The target is an acetyltransferase from Lysinibacillus odysseyi.

Target sequence: MKITLMKSKDGFEYIEDGDSKARIIWSQEGNTMVMNGTHVSEELRGQGVGKKLLDEAAAYARENGYKMKAVCPYVADSFEKSSDYNDVKA

Starting minibinder: QSEQARINRRQRRLMRRLRRAAEKNPGFSDKEYDDIIDAFSWPDSDEEVDAFEKVVDEAIAAMQ

The two are predicted to dock like this:
Amino acid sequence: MKITLMKSKDGFEYIEDGDSKARIIWSQEGNTMVMNGTHVSEELRGQGVGKKLLDEAAAYARENGYKMKAVCPYVADSFEKSSDYNDVKA
Amino acid sequence: QSEQARINRRQRRLMRRLRRAAEKNPGFSDKEYDDIIDAFSWPDSDEEVDAFEKVVDEAIAAMQ
Repeated sequence: MKITLMKSKDGFEYIEDGDSKARIIWSQEGNTMVMNGTHVSEELRGQGVGKKLLDEAAAYARENGYKMKAVCPYVADSFEKSSDYNDVKA
Repeated sequence: QSEQARINRRQRRLMRRLRRAAEKNPGFSDKEYDDIIDAFSWPDSDEEVDAFEKVVDEAIAAMQ
């Protein structure tokens, strides 16, 4: 699965056949990524795509010295149930 | 957007409710929880949250 940084540098997405099938997006506020939303198309459900998107966003945060604020319910739940993101939590 | 913030709070309450129920029922796997959550990751309307609520209610009922 090819998850790529959006040209706007405020999201990651998976594009299939010219359609965005999954994405995670944020608003960049200085060194804070305000995690606004996560969407996974119905056809990709049950495959851990949300986690893959979050892991890509976390890697991006680490590479750039950013912190992630969990506004999106999916990101908030992920941060509550896992310590894997403690280094990037805002 | 205060409307989106309200919708997000509804979604988070339902996610927490599902997680609490799953913690009381060891037969309900982490994968089952993750699959439900993955399916309803970005509601932007009450109608979408209503659909999520129905799935959460059905999952909790199945634990019994």

All structures and binding effects described here are computed, and none has been measured.

## Y33F

Does Y33F, which removes a hydroxyl from the binder's second helix, make a difference? It comes out behind in the prediction, so the starting sequence remains the working design. Neither version can be placed reliably on the target, leaving no contacts to explain why.

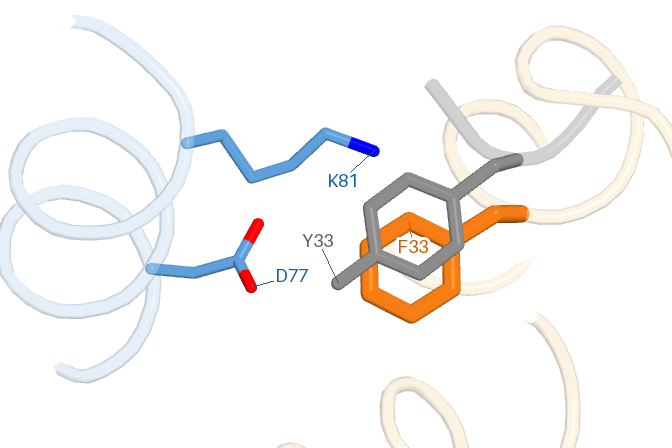
Y33F near target D77 and K81, with the old side chain in gray, the new one in orange and target residues in blue. In every panel, a dashed line is a polar contact in that particular model; the text counts only contacts that most of the models share.

## M15S/W42N

What about M15S/W42N, with smaller polar residues in the binder's first helix and a loop? The pair is computed to be unfavorable and is dropped. The binding geometry is still uncertain, and neither mutation can be singled out.

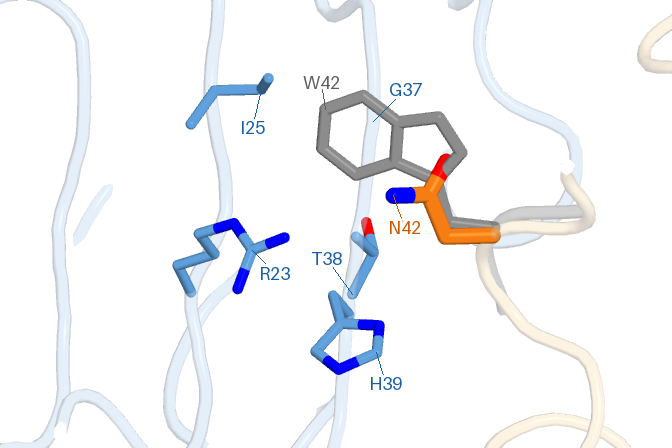
W42N with target R23, I25, G37, T38 and H39.

## S41A

Does trimming a binder loop serine with S41A matter? The prediction hardly moves, and the working design stays. With no dependable placement before or after, the hydroxyl's role cannot be read.

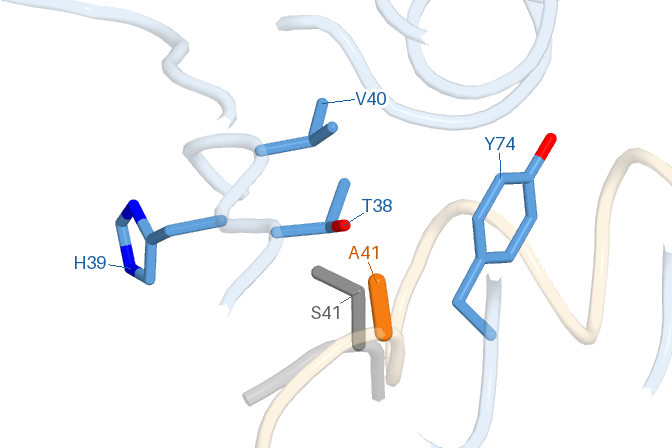
S41A beside target T38, H39, V40 and Y74.

## W42S

What happens when W42S shrinks the neighboring loop residue? The modelled interface improves, and this mutant becomes the working design. The binder now settles into a defined position: its S42 rests against target G37 and hydrogen-bonds to the backbone of target T38, including through its own backbone. A small residue probably allows a close approach that tryptophan obstructs.

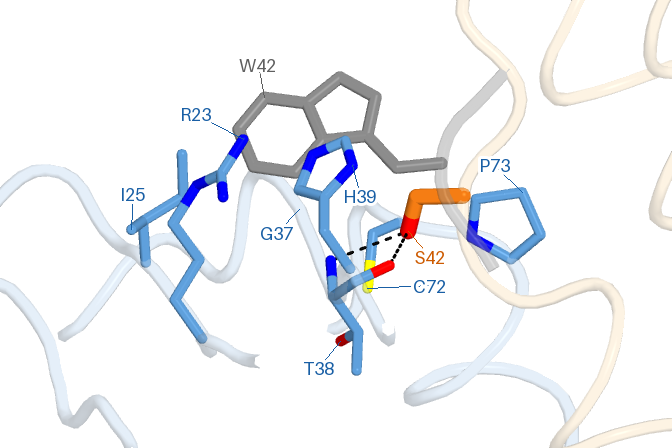
W42S among target R23, I25, G37, T38, H39, C72 and P73.

## R19Y/D38E

How does R19Y/D38E, which alters the first and second helices, fare? It comes out far ahead in the prediction, and both mutations are kept. Binder position 19 gives up its salt bridge to target D77 but still touches target K81.

Binder E38, like the aspartate it replaces, hydrogen-bonds to the backbone of target G46, V49 and G50, while its packing shifts from target G48 to V40. Backbone NH groups are natural partners for a carboxylate, and the longer glutamate may reach them more comfortably, though neither mutation is tested alone.

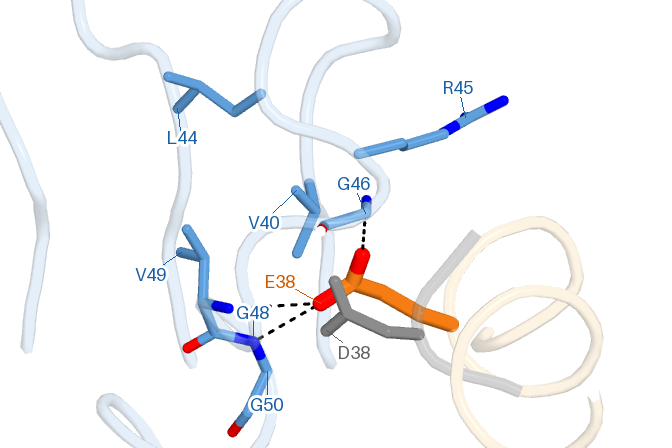
D38E with target V40, L44, R45, G46, G48, V49 and G50.

## M15F/D35E

What do the larger side chains of M15F/D35E do? The modelled interface deteriorates sharply, and both are discarded. Binder F15 meets target P73 and D77 as methionine does, and binder E35 lies against target R45 and G46. However, binder R12 loses its salt bridge to target D77, and binder K31 loses its hydrogen bond to target G46. The rigid ring may be displacing nearby R12.

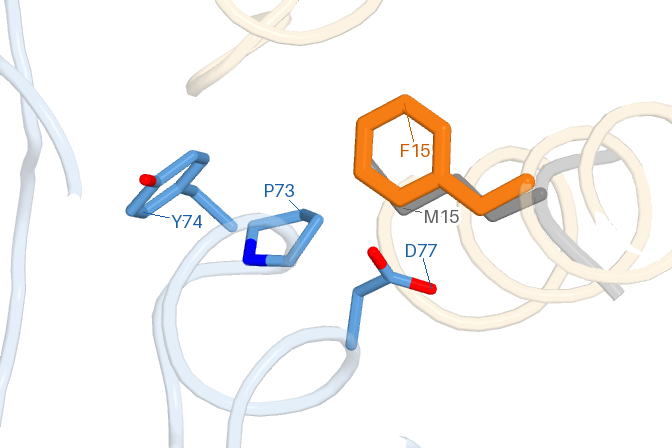
M15F facing target P73, Y74 and D77.

## R12Q

Does the first-helix charge removed by R12Q count? The mutation is computed to be unfavorable, so arginine stays. Glutamine still touches target P73 and A76, but the salt bridges to target D77 and E80 disappear. This acidic face of the target helix seems to favor a positive partner here.

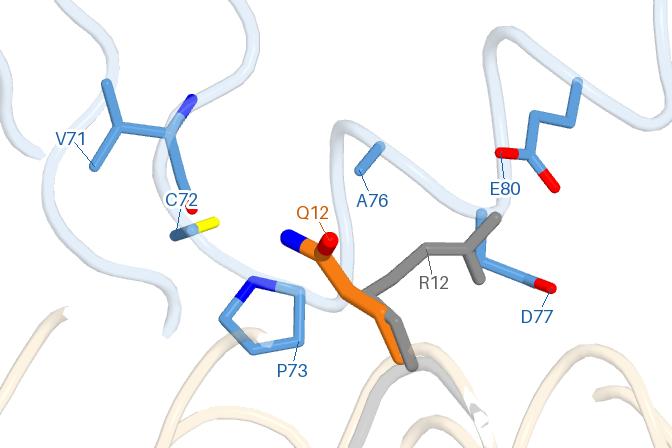
R12Q with target V71, C72, P73, A76, D77 and E80.

## S41A in a new setting

How does S41A behave now that the binder carries R19Y/D38E/W42S? This time it comes out ahead in the prediction and joins the working design. The serine's hydrogen bond to the backbone of target T38 goes, but alanine stays against target T38 and Y74 and adds a main-chain hydrogen bond with Y74. A mutation's value apparently depends on how the rest of the binder is seated.

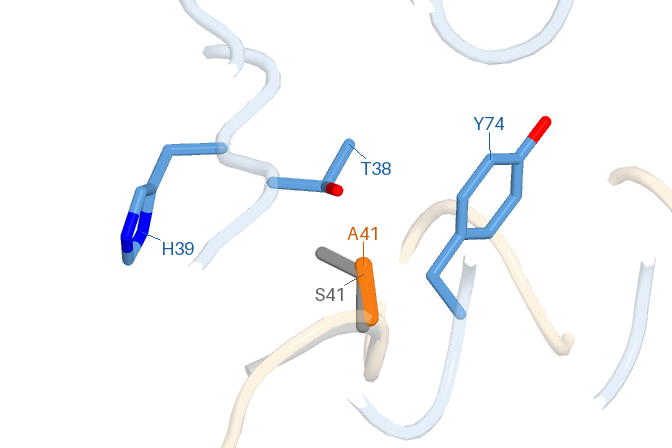
S41A next to target T38, H39 and Y74.

## I37Y

What if I37Y places an aromatic ring in the second helix? The result is computed to be strongly unfavorable, and isoleucine is retained. Binder I37 sits against target Y74, whereas the mutant has no reliable placement at all. Tyrosine may simply be too large for this spot.

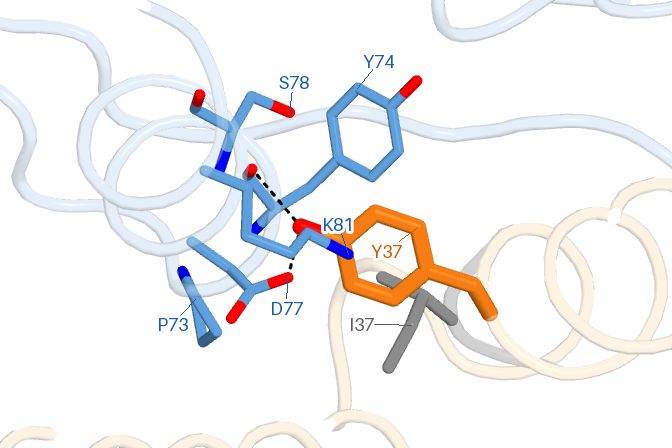
I37Y with target P73, Y74, D77, S78 and K81.

## Q11A/Y19R/D34E

Where does Q11A/Y19R/D34E lead? The modelled interface improves, and all three mutations carry forward. In the binder's first helix, A11 keeps glutamine's contact with target P73, while the restored R19 trades tyrosine's contact with target K81 for salt bridges to target D77 and E80. In the second helix, E34 preserves the salt bridge to target K81 and adds packing and a hydrogen bond with target Y74.

Better charge pairing is a plausible reason, but the credit cannot be divided. The return of arginine also hints that the earlier gain did not depend on R19Y.

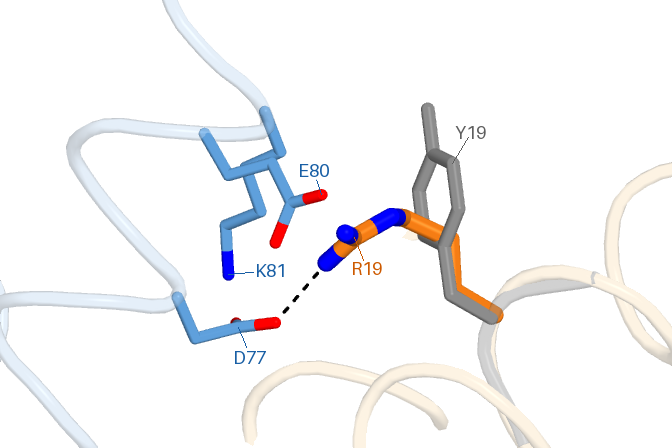
Y19R opposite target D77, E80 and K81.

## D35E

What does D35E do on its own? The modelled interface is essentially unchanged, and the mutation is not adopted. On the second helix, aspartate only grazes target G46, while glutamate lies against target R45 and G46. Binder E34 meanwhile loses its hold on target Y74, perhaps cancelling the gain. This points to M15F as the problem in the earlier pair, although the working design has changed since.

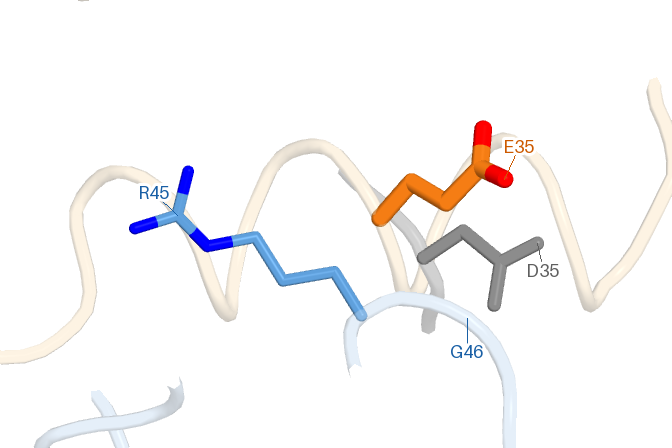
D35E alongside target R45 and G46.

## E38H

How does the second helix respond to E38H? The mutant falls far behind in the prediction and is set aside. Histidine touches target R45, G50 and Y74 but makes none of glutamate's hydrogen bonds to the backbone of target G46, V49 and G50. Packing appears to be a poor substitute for a carboxylate here.

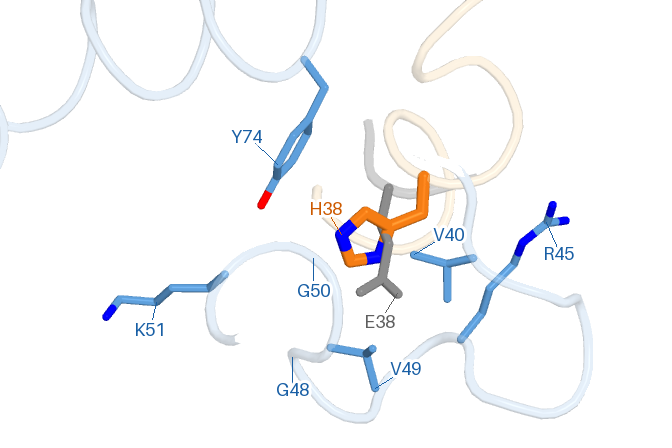
E38H amid target V40, R45, G48, V49, G50, K51 and Y74.

## S42M

What comes of S42M, which puts a flexible, nonpolar side chain in the binder loop? The modelled interface deteriorates, so serine remains. Methionine reaches target C72 and P73 but gives up the contact with target G37 and the hydrogen bond to target T38, which seem to be worth more.

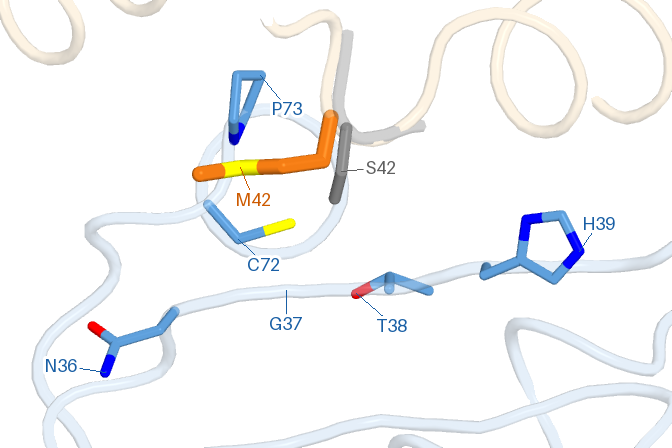
S42M with target N36, G37, T38, H39, C72 and P73.

## N8H/E38D

What is the effect of N8H/E38D? It is computed to be highly unfavorable, and neither mutation is kept. In the first helix, binder H8 still touches target P73 but lacks asparagine's hydrogen bond to the backbone of target V71. Binder D38 lies against target R45 without glutamate's bonds to the target backbone. Aspartate makes those bonds in an earlier design, so length alone is an incomplete explanation, and either mutation could contribute.

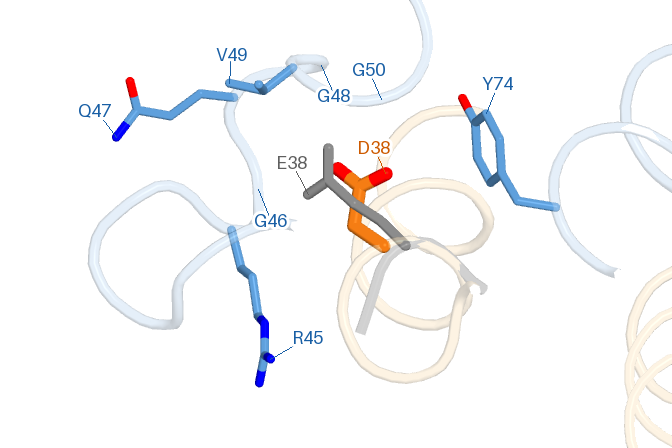
E38D near target R45, G46, Q47, G48, V49, G50 and Y74.

## E38W/S42H

How do the aromatic side chains of E38W/S42H perform? They come out far behind in the prediction, leaving the working design as it is. Binder W38 spreads across target T38, V40, G50, L53 and Y74, while binder H42 only brushes the target. Both positions lose their hydrogen bonds to the target backbone, as does binder N8, and the broader packing apparently cannot compensate.

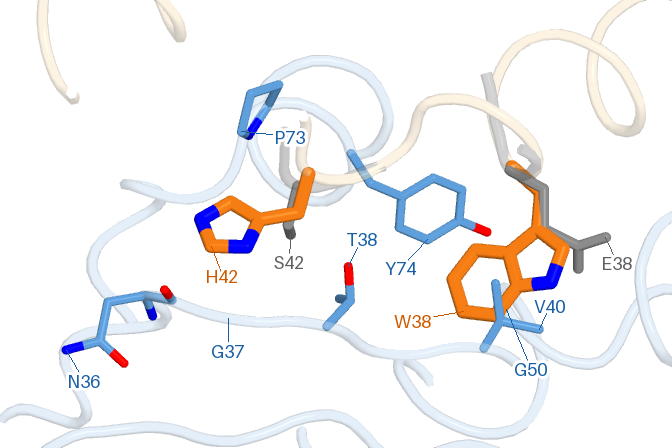
E38W/S42H with target N36, G37, T38, V40, G50, P73 and Y74.

## S42L

And what of S42L, with a branched side chain in the loop? The modelled interface deteriorates severely, and serine stays. Leucine makes only glancing contact around target G37 and loses the hydrogen bond to target T38. Binder E38 also loses its bond to target V49, suggesting that bulk here disturbs a neighboring anchor.

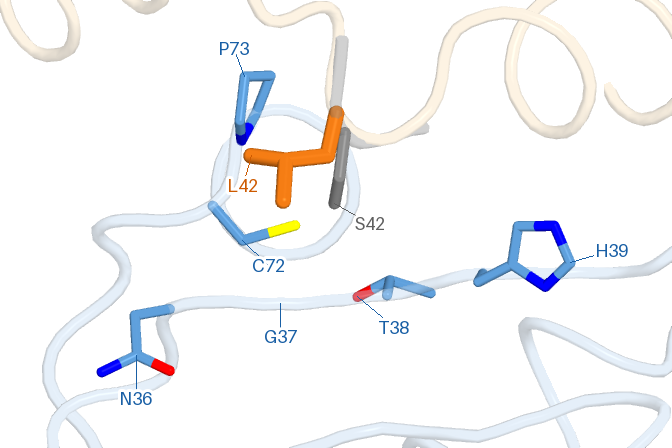
S42L beside target N36, G37, T38, H39, C72 and P73.

## What this target wants

The best design carries Q11A/D34E/E38 in place of D38/S41A/W42S and comes out far ahead of the start in the prediction, with a confidently modelled interface.

Final sequence: QSEQARINRRARRLMRRLRRAAEKNPGFSDKEYEDIIEAFASPDSDEEVDAFEKVVDEAIAAMQ

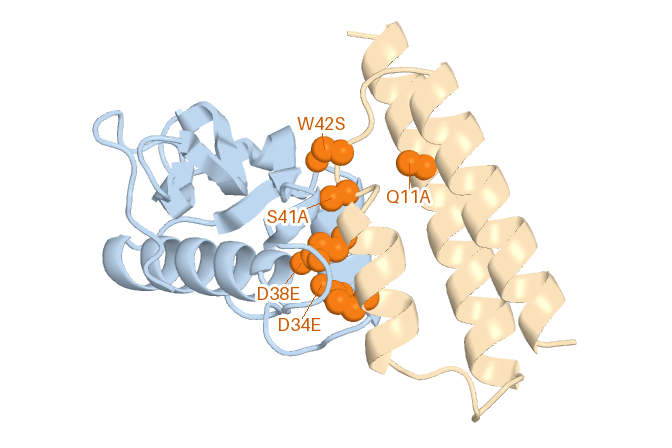
The final complex, with the target in pale blue, the binder in pale orange and side chains that differ from the start as orange spheres.

The predictions favor a binder that grips the target's backbone. Glutamate at binder position 38 engages target G46, V49 and G50, while the small binder residues A41 and S42 fit close to target T38. Binder N8 and K31 add bonds to the backbone of target V71 and G46, though neither is tested alone.

Along the target helix, the predictions favor matching charges around moderately sized nonpolar residues. Binder R12, R16 and R19 meet the acidic patch of target D77 and E80, binder Y33 hydrogen-bonds to target D77, and binder E34 pairs with target K81. Binder M15 and I37 cover target P73 and Y74, respectively.

The binder changes to avoid, as modelled, are bulky residues at 42, rings at 37, 38 and probably 15, and loss of the charge at 12 or, less certainly, the hydroxyl at 33. Extra packing is not expected to repay the loss of hydrogen bonds to this target's backbone.